# Nanobody design against L-dopachrome isomerase

The starting design was a 125-residue nanobody modelled against L-dopachrome isomerase from Protostomia. All structures and binding effects here were predictions from computer-generated interfaces, not measurements.

Target sequence: MPTLTINTNLPASSIPNDFLKTTANVVAASLGKPLSYVVVHISPGQLMSFGATDEPCAIANLYSIGCLSPKENKKHSAALFEHIEKVLGIKGNRMYINFIDLPATDVGYSGKTFAG

Starting nanobody: DVQLVESGGGLVQPGGSLRLSCAASGRTLDEQVTGWFRQAPGKAREFVVAIFLSISLKDAVSLEGRFTISRDNAKNTVYLQINSLRPEDTAVYYCASQRGVNVDYFSDPSKYDYWGQGTLVTVSS

A model of the two together, with the target as the first chain:
């Protein structure tokens, strides 16, 4: 069930056509989870600042059931920051990624939770 | 399109090491899934290891950590370091790349679109 959400002040025209697909692959590979369960959502054109400036910036949340230990999050941060800077041009000092570990009881899918 | 050329194969003694190279032209490999496969005589093609960005993609069961993949983006080249070579590692080693990236299928040769010609590794008994 991994979900990555991104809000950015970049205009929609700056988002590559394949961004959702390429970014989903980064999430799946980094977490070691199936690509078919990954959701990527980007909201461009947002009113945002970082450090009180409106230069390109972003805020992201990575949700997962497990695979977000402190050691693993260092790996995810490195992979996601490298990818996002390369494809969107957002510098690593102008973005935060929050890592949000969810219990299986707290995630719904197909009318049930992942806790059974 | 991408063209892949493997090199670095040869005859080695058991317990030795080799570093295979996969040089790409036509397209950069840095955002592609690039994999190494091998095929021994009379055997099916076998997945070895793959790489996507800085992430090594490995099957959980095989190869005991003797195979390490890395990438040099400046040279558009992917490497396979093979350590503690055994006679059963004798095979033609192939480099392959996915055009449409799908990391779920990193170990499935049918999901790779571009293939090199192969480089032969022979481990003497």
């Amino acid at each position: 069930m991994p979900t990555l959400t991104i809000n950015t002040n970049l205009p929609a025209s700056s988002i590559p056509n394949d961004f959702l697909k390429t970014t989903a692959n980064v999430v799946a590979a980094s977490l070691g989870k199936p690509l078919s369960y990954v959701v990527v959502h980007i909201s461009p054109g947002q009113l945002m600042s970082f450090g009180a400036t409106d230069e390109p910036c972003a805020i992201a949340n990575l949700y997962s059931i497990g695979c977000l230990s402190p050691k693993e999050n260092k790996k995810h941060s490195a992979a996601l920051f490298e990818h996002i800077e390369k494809v969107l041009g957002i510098k690593g000092n102008r973005m935060y990624i929050n890592f949000i570990d969810l219990p299986a009881t707290d995630v719904g899918y197909s009318g049930k939770t992942f806790a059974g | 399109d991408v063209q892949l050329v493997e090199s670095g194969g040869g005859l080695v003694q058991p317990g030795g090491s080799l570093r295979l190279s996969c040089a790409a032209s036509g397209r950069t490999l840095d955002e592609q899934v690039t994999g190494w496969f091998r095929q021994a005589p009379g055997k099916a093609r076998e997945f070895v290891v793959a790489i996507f960005l800085s992430i090594s993609l490995k099957d959980a069961v095989s190869l005991e950590g003797r195979f390490t993949i890395s990438r040099d983006n400046a040279k558009n080249t992917v490497y396979l370091q093979i350590n503690s070579l055994r006679p059963e590692d004798t095979a033609v080693y192939y480099c392959a790349s996915q055009r449409g990236v799908n990391v779920d299928y990193f170990s499935d040769p049918s999901k790779y679109d571009y293939w090199g010609q192969g480089t032969l590794v022979t481990v003497s008994s």

Residues are numbered sequentially along each chain, not by an antibody scheme. In CDR1, Asp30 formed a salt bridge with target Lys86, and Glu31 leaned on the same lysine. CDR2 residues Phe52, Leu53 and Ile55 covered the target helix bearing Asn25, Val26, Ala29 and Ser30. In CDR3, Val101 and Val103 met target Asn25, while Asp104 reached target Pro34 and Leu35. Each mutant was built from, and compared with, the best design so far, called the incumbent.

## 1. G100E

Gly100 in CDR3 had no steady contact with the target. The predicted effect of G100E on binding was favorable, and the mutant became the incumbent.

Glu100 formed a salt bridge with target Lys21, plausibly using a previously unpaired charge. Elsewhere, binder Glu31 gained a hydrogen bond to target His83, framework Arg71 paired with target Glu82, and binder Val103 reached target Ala28.

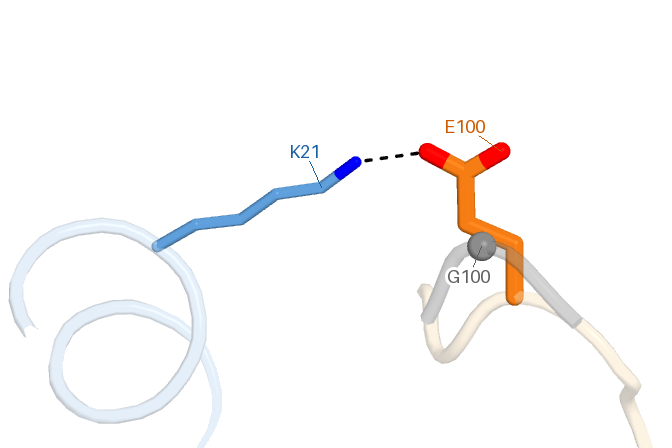
G100E beside target Lys21, with the old residue gray, the new side chain orange and target residues blue. These views use one predicted model apiece and draw its polar contacts as dashes; the discussion ignores those that don't recur across predictions.

## 2. S54L + N102D

Ser54 in CDR2 grazed target Ala78, Ala79 and Glu82, and Asn102 in CDR3 brushed target Asn25 and Leu35. The mutant's predicted engagement with the target faded sharply.

It could not be placed reliably. Added bulk or added charge may have been responsible, but the changes were not tested separately.

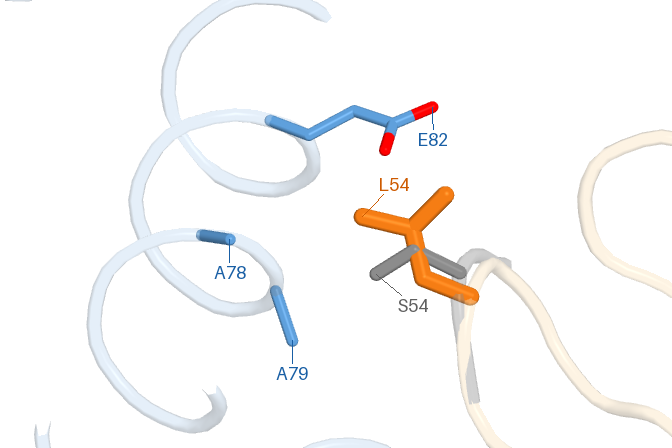
S54L with target Ala78, Ala79 and Glu82.

## 3. L53F

Leu53 in CDR2 rested against target Val26 and His83. Versus the incumbent, L53F was predicted to be the weaker binder.

Phe53 kept Val26 but traded His83 for target Glu82, and binder Glu31 lost its hydrogen bond to His83. The larger ring may have disturbed the fit between the target helices.

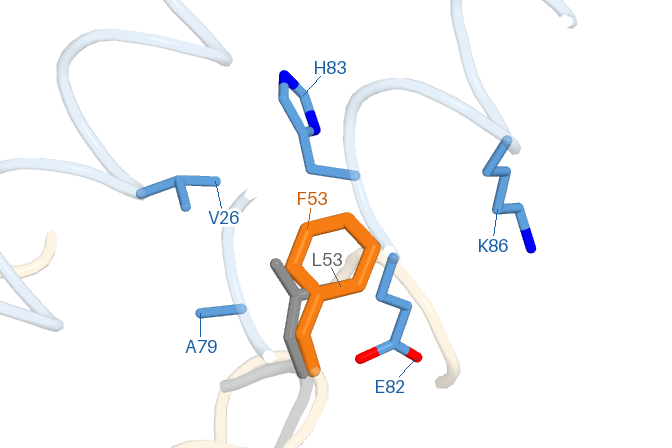
L53F among target Val26, Ala79, Glu82, His83 and Lys86.

## 4. V101F

Val101 in CDR3 lay against target Asn25. With V101F, predicted binding went down steeply.

No dependable pose emerged, perhaps because a phenyl ring needed more room than the helix surface allowed.

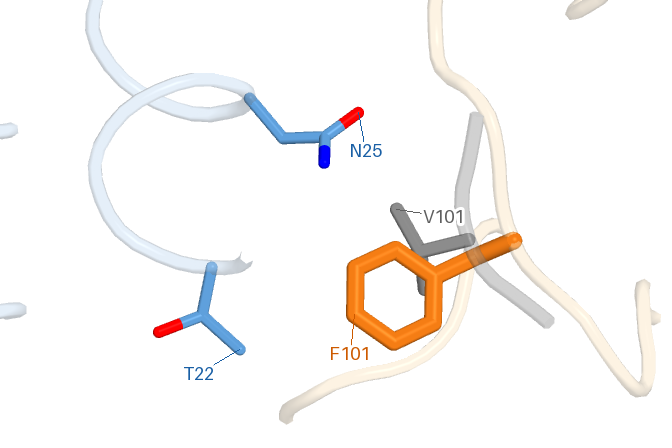
V101F near target Thr22 and Asn25.

## 5. D30S

Asp30 in CDR1 lay against target Lys86 and formed a salt bridge with it. D30S was predicted to impair binding severely.

The mutant had no convincing placement. Serine is short and uncharged, so losing the charge pair was the likely cause.

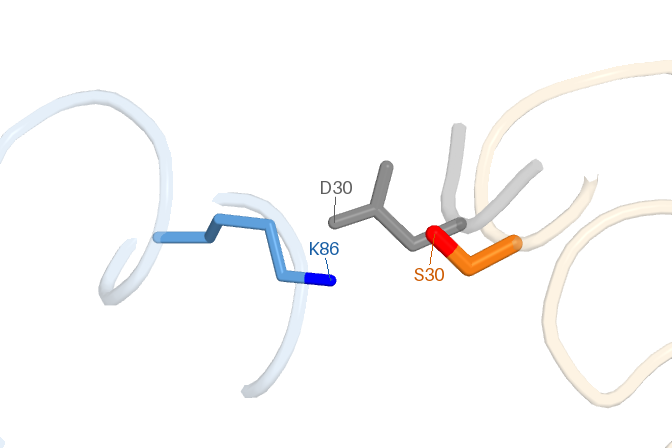
D30S with target Lys86.

## 6. E31Y

Glu31 in CDR1 hydrogen-bonded to target His83 and leaned on target Lys86. Relative to the incumbent, E31Y was predicted to benefit binding, and it was carried forward.

Tyr31 kept the hydrogen bond and also pressed against His83. Combining a polar group with a broad ring apparently outweighed the contacts lost between binder Phe52 and target Ala29, and between binder Val101 and target Asn25.

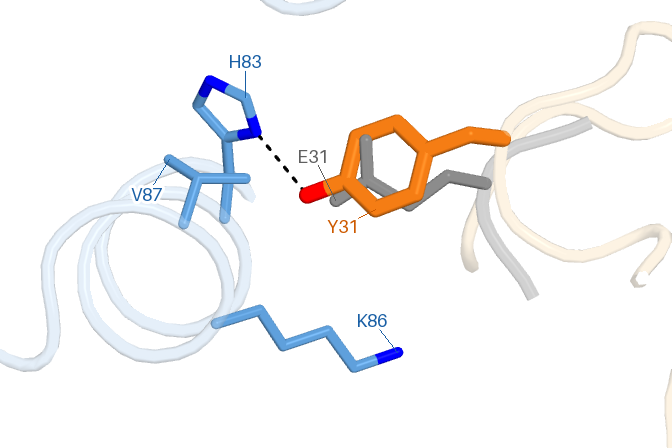
E31Y with target His83, Lys86 and Val87.

## 7. Y31T

The binder's Tyr31 both touched and hydrogen-bonded to target His83. The modelled effect of Y31T on binding was strongly detrimental.

Thr31 touched only target Lys86, its hydroxyl probably too close to the backbone to reach His83. The binder's Phe52 and Val101 recovered the contacts they had just lost, without compensating.

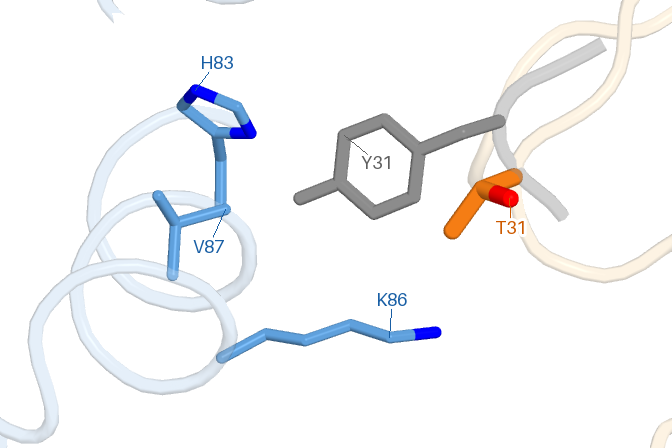
Y31T with target His83, Lys86 and Val87.

## 8. F52L + L53I

In CDR2, Phe52 covered target Asn25 and Val26, and Leu53 touched Val26. The mutant's predicted engagement with the target weakened.

Leu52 kept the same partners, while Ile53 moved to target Glu82. Binder Val101 regained Asn25, but Tyr31 lost its hydrogen bond to target His83 and Val103 left target Ala28. Either change could have shifted the fit.

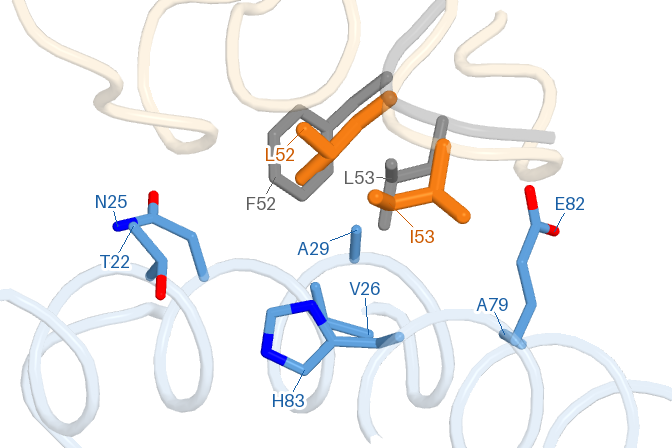
F52L + L53I with target residues including Asn25, Val26, Glu82 and His83.

## 9. L53A + D104T

Binder Leu53 touched target Val26. Asp104 in CDR3 lay against target Pro34 and Leu35 and hydrogen-bonded to the Leu35 backbone. Versus the incumbent, this mutant was predicted to be the stronger binder, and both changes were kept.

Ala53 only skimmed Val26. Thr104 retained Pro34 and the backbone hydrogen bond, which evidently needed no negative charge. Binder Tyr31 gained target Thr22, and Ile55 gained Val26. Trimming position 53 may have let its neighbors settle closer, though neither change could be credited alone.

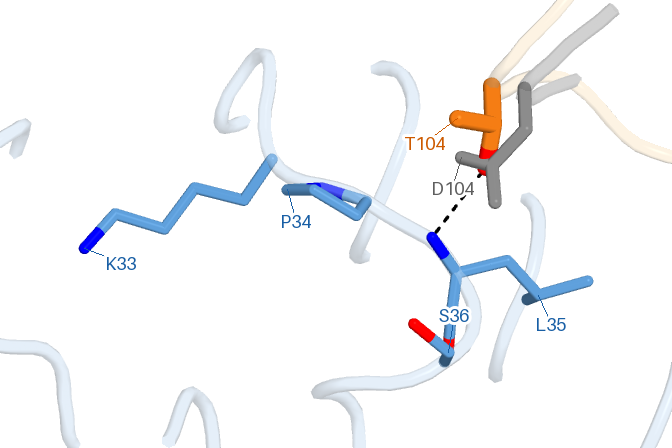
D104T beside target Lys33, Pro34, Leu35 and Ser36.

## 10. S54F + I55G

In CDR2, Ser54 lightly touched target Ala79 and Glu82, while Ile55 spanned target Val26, Ala29, Ser30 and Ala79. With S54F + I55G, predicted binding dropped sharply.

No credible complex resulted. Glycine removed a well-placed hydrophobic side chain and phenylalanine added bulk next door; either could have been costly.

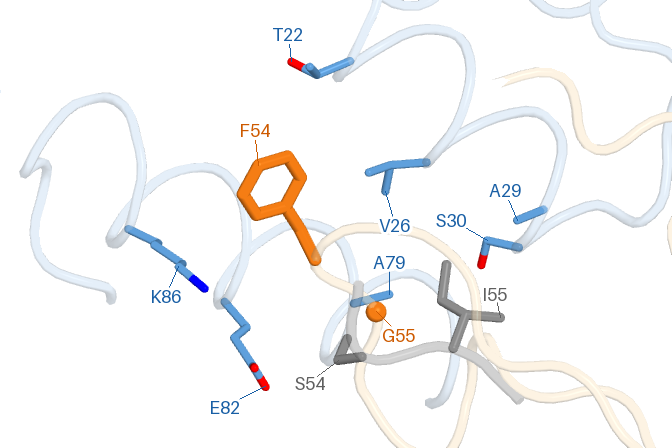
S54F + I55G laid onto the incumbent's pose, with target residues including Val26, Ala29, Ser30, Ala79 and Glu82.

## 11. L57Q

Leu57 in CDR2 sat against target Ala29. L57Q was predicted to impair binding.

Gln57 kept that contact and added a hydrogen bond to the Ala29 backbone, so the contacts alone did not explain the decline. A nonpolar side chain may simply have suited alanine better.

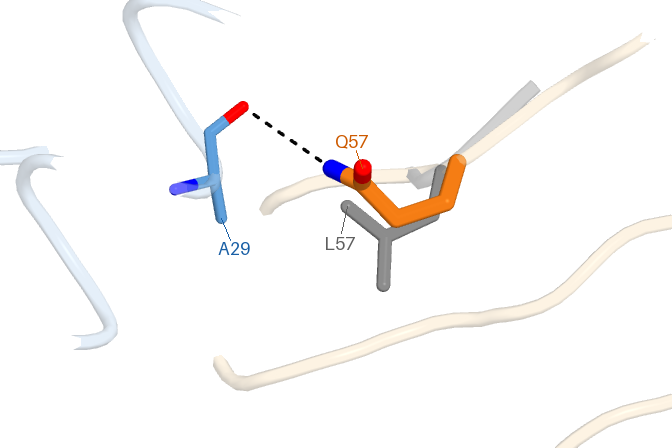
L57Q beside target Ala29.

## 12. F52N

Binder Phe52 lay across target Asn25 and Val26. Relative to the incumbent, F52N was expected to be highly detrimental to binding.

Its position on the target was uncertain. A small polar amide probably could not replace the ring's hydrophobic cover over Val26.

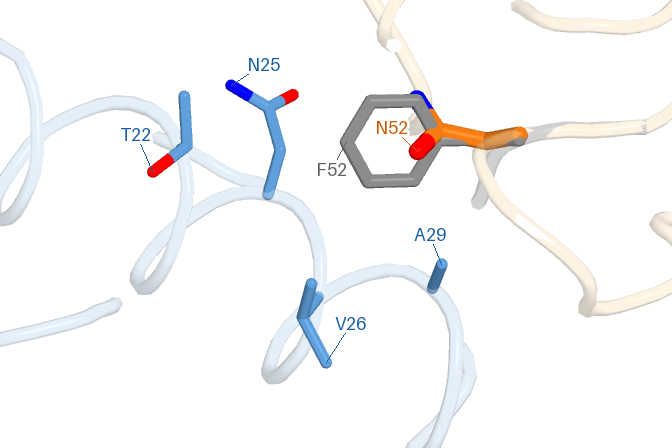
F52N laid onto the incumbent's pose, with target Thr22, Asn25, Val26 and Ala29.

## 13. Y31H

Binder Tyr31 now touched target Thr22, His83 and Lys86, and hydrogen-bonded to His83. The computed effect of Y31H on binding was very unfavorable.

His31 held no consistent target contact. Although aromatic and able to hydrogen-bond, histidine probably lacked the necessary reach.

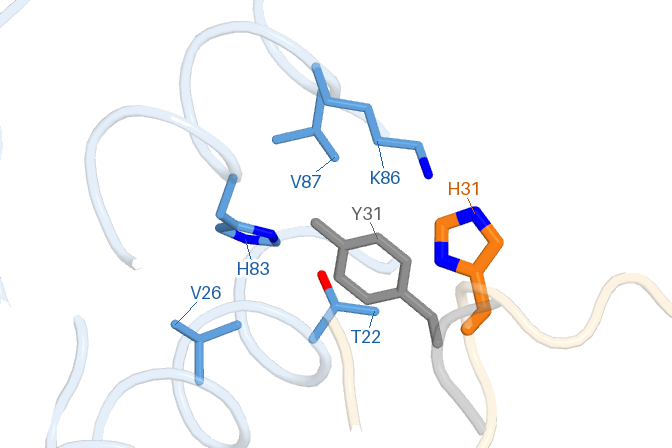
Y31H with target Thr22, Val26, His83, Lys86 and Val87.

## 14. F52A + V103F

Binder Phe52 covered target Asn25 and Val26. Val103 in CDR3 nestled against target Asn25, Ala28 and Ala29, its backbone hydrogen-bonded to Asn25. The mutant's predicted engagement with the target fell away steeply.

No reliable pose was found. Alanine may have left a gap, or phenylalanine may have crowded the helix; the pairing left this unresolved.

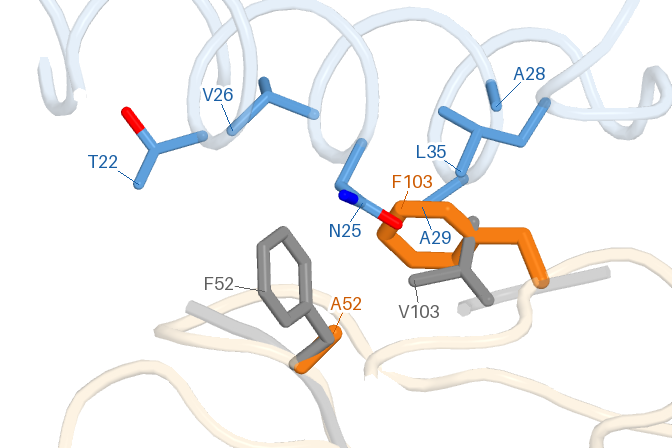
F52A + V103F laid onto the incumbent's pose, with target residues including Asn25, Val26, Ala28 and Ala29.

## 15. Y31W

The ring of binder Tyr31 met target Thr22, His83 and Lys86, with a hydrogen bond to His83. Versus the incumbent, Y31W was predicted to be a much weaker binder.

Trp31 touched target His83, Lys86 and Val87 but lost Thr22 and the hydrogen bond. A new hydrogen bond from binder Ser54 to target Glu82 did not compensate. Aromatic bulk without a suitably placed polar group appeared insufficient.

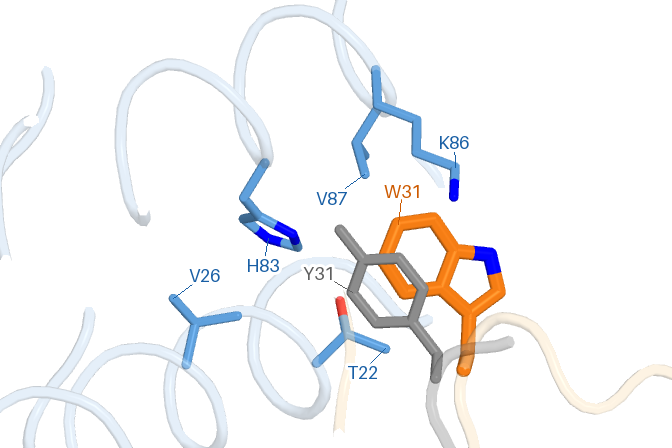
Y31W with target Thr22, Val26, His83, Lys86 and Val87.

## 16. F52W + L57I

In CDR2, Phe52 rested on target Asn25 and Val26, and Leu57 on target Ala29. With F52W + L57I, predicted binding went down greatly.

The mutant could not be positioned with confidence. Both changes preserved hydrophobic character, which suggested a problem of shape at one or both sites.

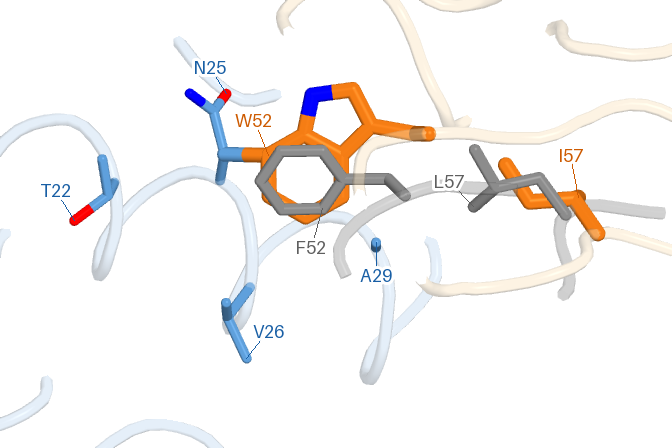
F52W + L57I with target Thr22, Asn25, Val26 and Ala29.

## The final design and what the target favored

The best design was mutant 9, carrying E31Y + L53A + G100E + D104T. It had a confidently modelled interface and was predicted to bind far better than the start.

Final nanobody: DVQLVESGGGLVQPGGSLRLSCAASGRTLDYQVTGWFRQAPGKAREFVVAIFASISLKDAVSLEGRFTISRDNAKNTVYLQINSLRPEDTAVYYCASQREVNVTYFSDPSKYDYWGQGTLVTVSS

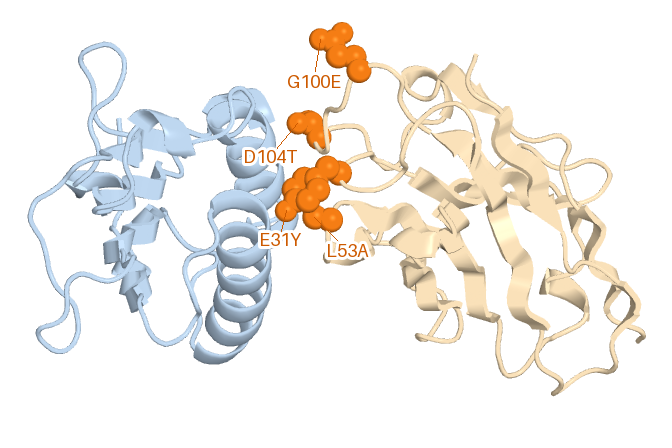
The final complex, with the target pale blue, the binder pale orange and side chains differing from the start as orange spheres.

Around target His83 and Lys86, the predictions favored an acidic residue at binder position 30 and tyrosine at 31, which supplied both ring contact and a hydrogen bond. Framework Arg71 ended up near the like-charged Lys86, a possible liability. Glutamate was favored over glycine at binder position 100, although its salt bridge with target Lys21 was not among the final contacts.

Along the target helix from Asn25 to Ser30, they favored closely fitting hydrophobic side chains: the binder's Phe52, Ile55, Leu57 and Val103, the last also hydrogen-bonding through its backbone. At target Pro34 and Leu35, binder Asn102 added contact and neutral Thr104 sufficed to hold the backbone hydrogen bond. A small residue at binder position 53 was favored together with that threonine.

The predictions argued against removing the charge at binder position 30, replacing Tyr31 with threonine, histidine or tryptophan, putting polar residues at 52 or 57, and placing phenylalanine at 53 or 101. Bulk at 54 or 103 was also suspect, but was only tested alongside other changes.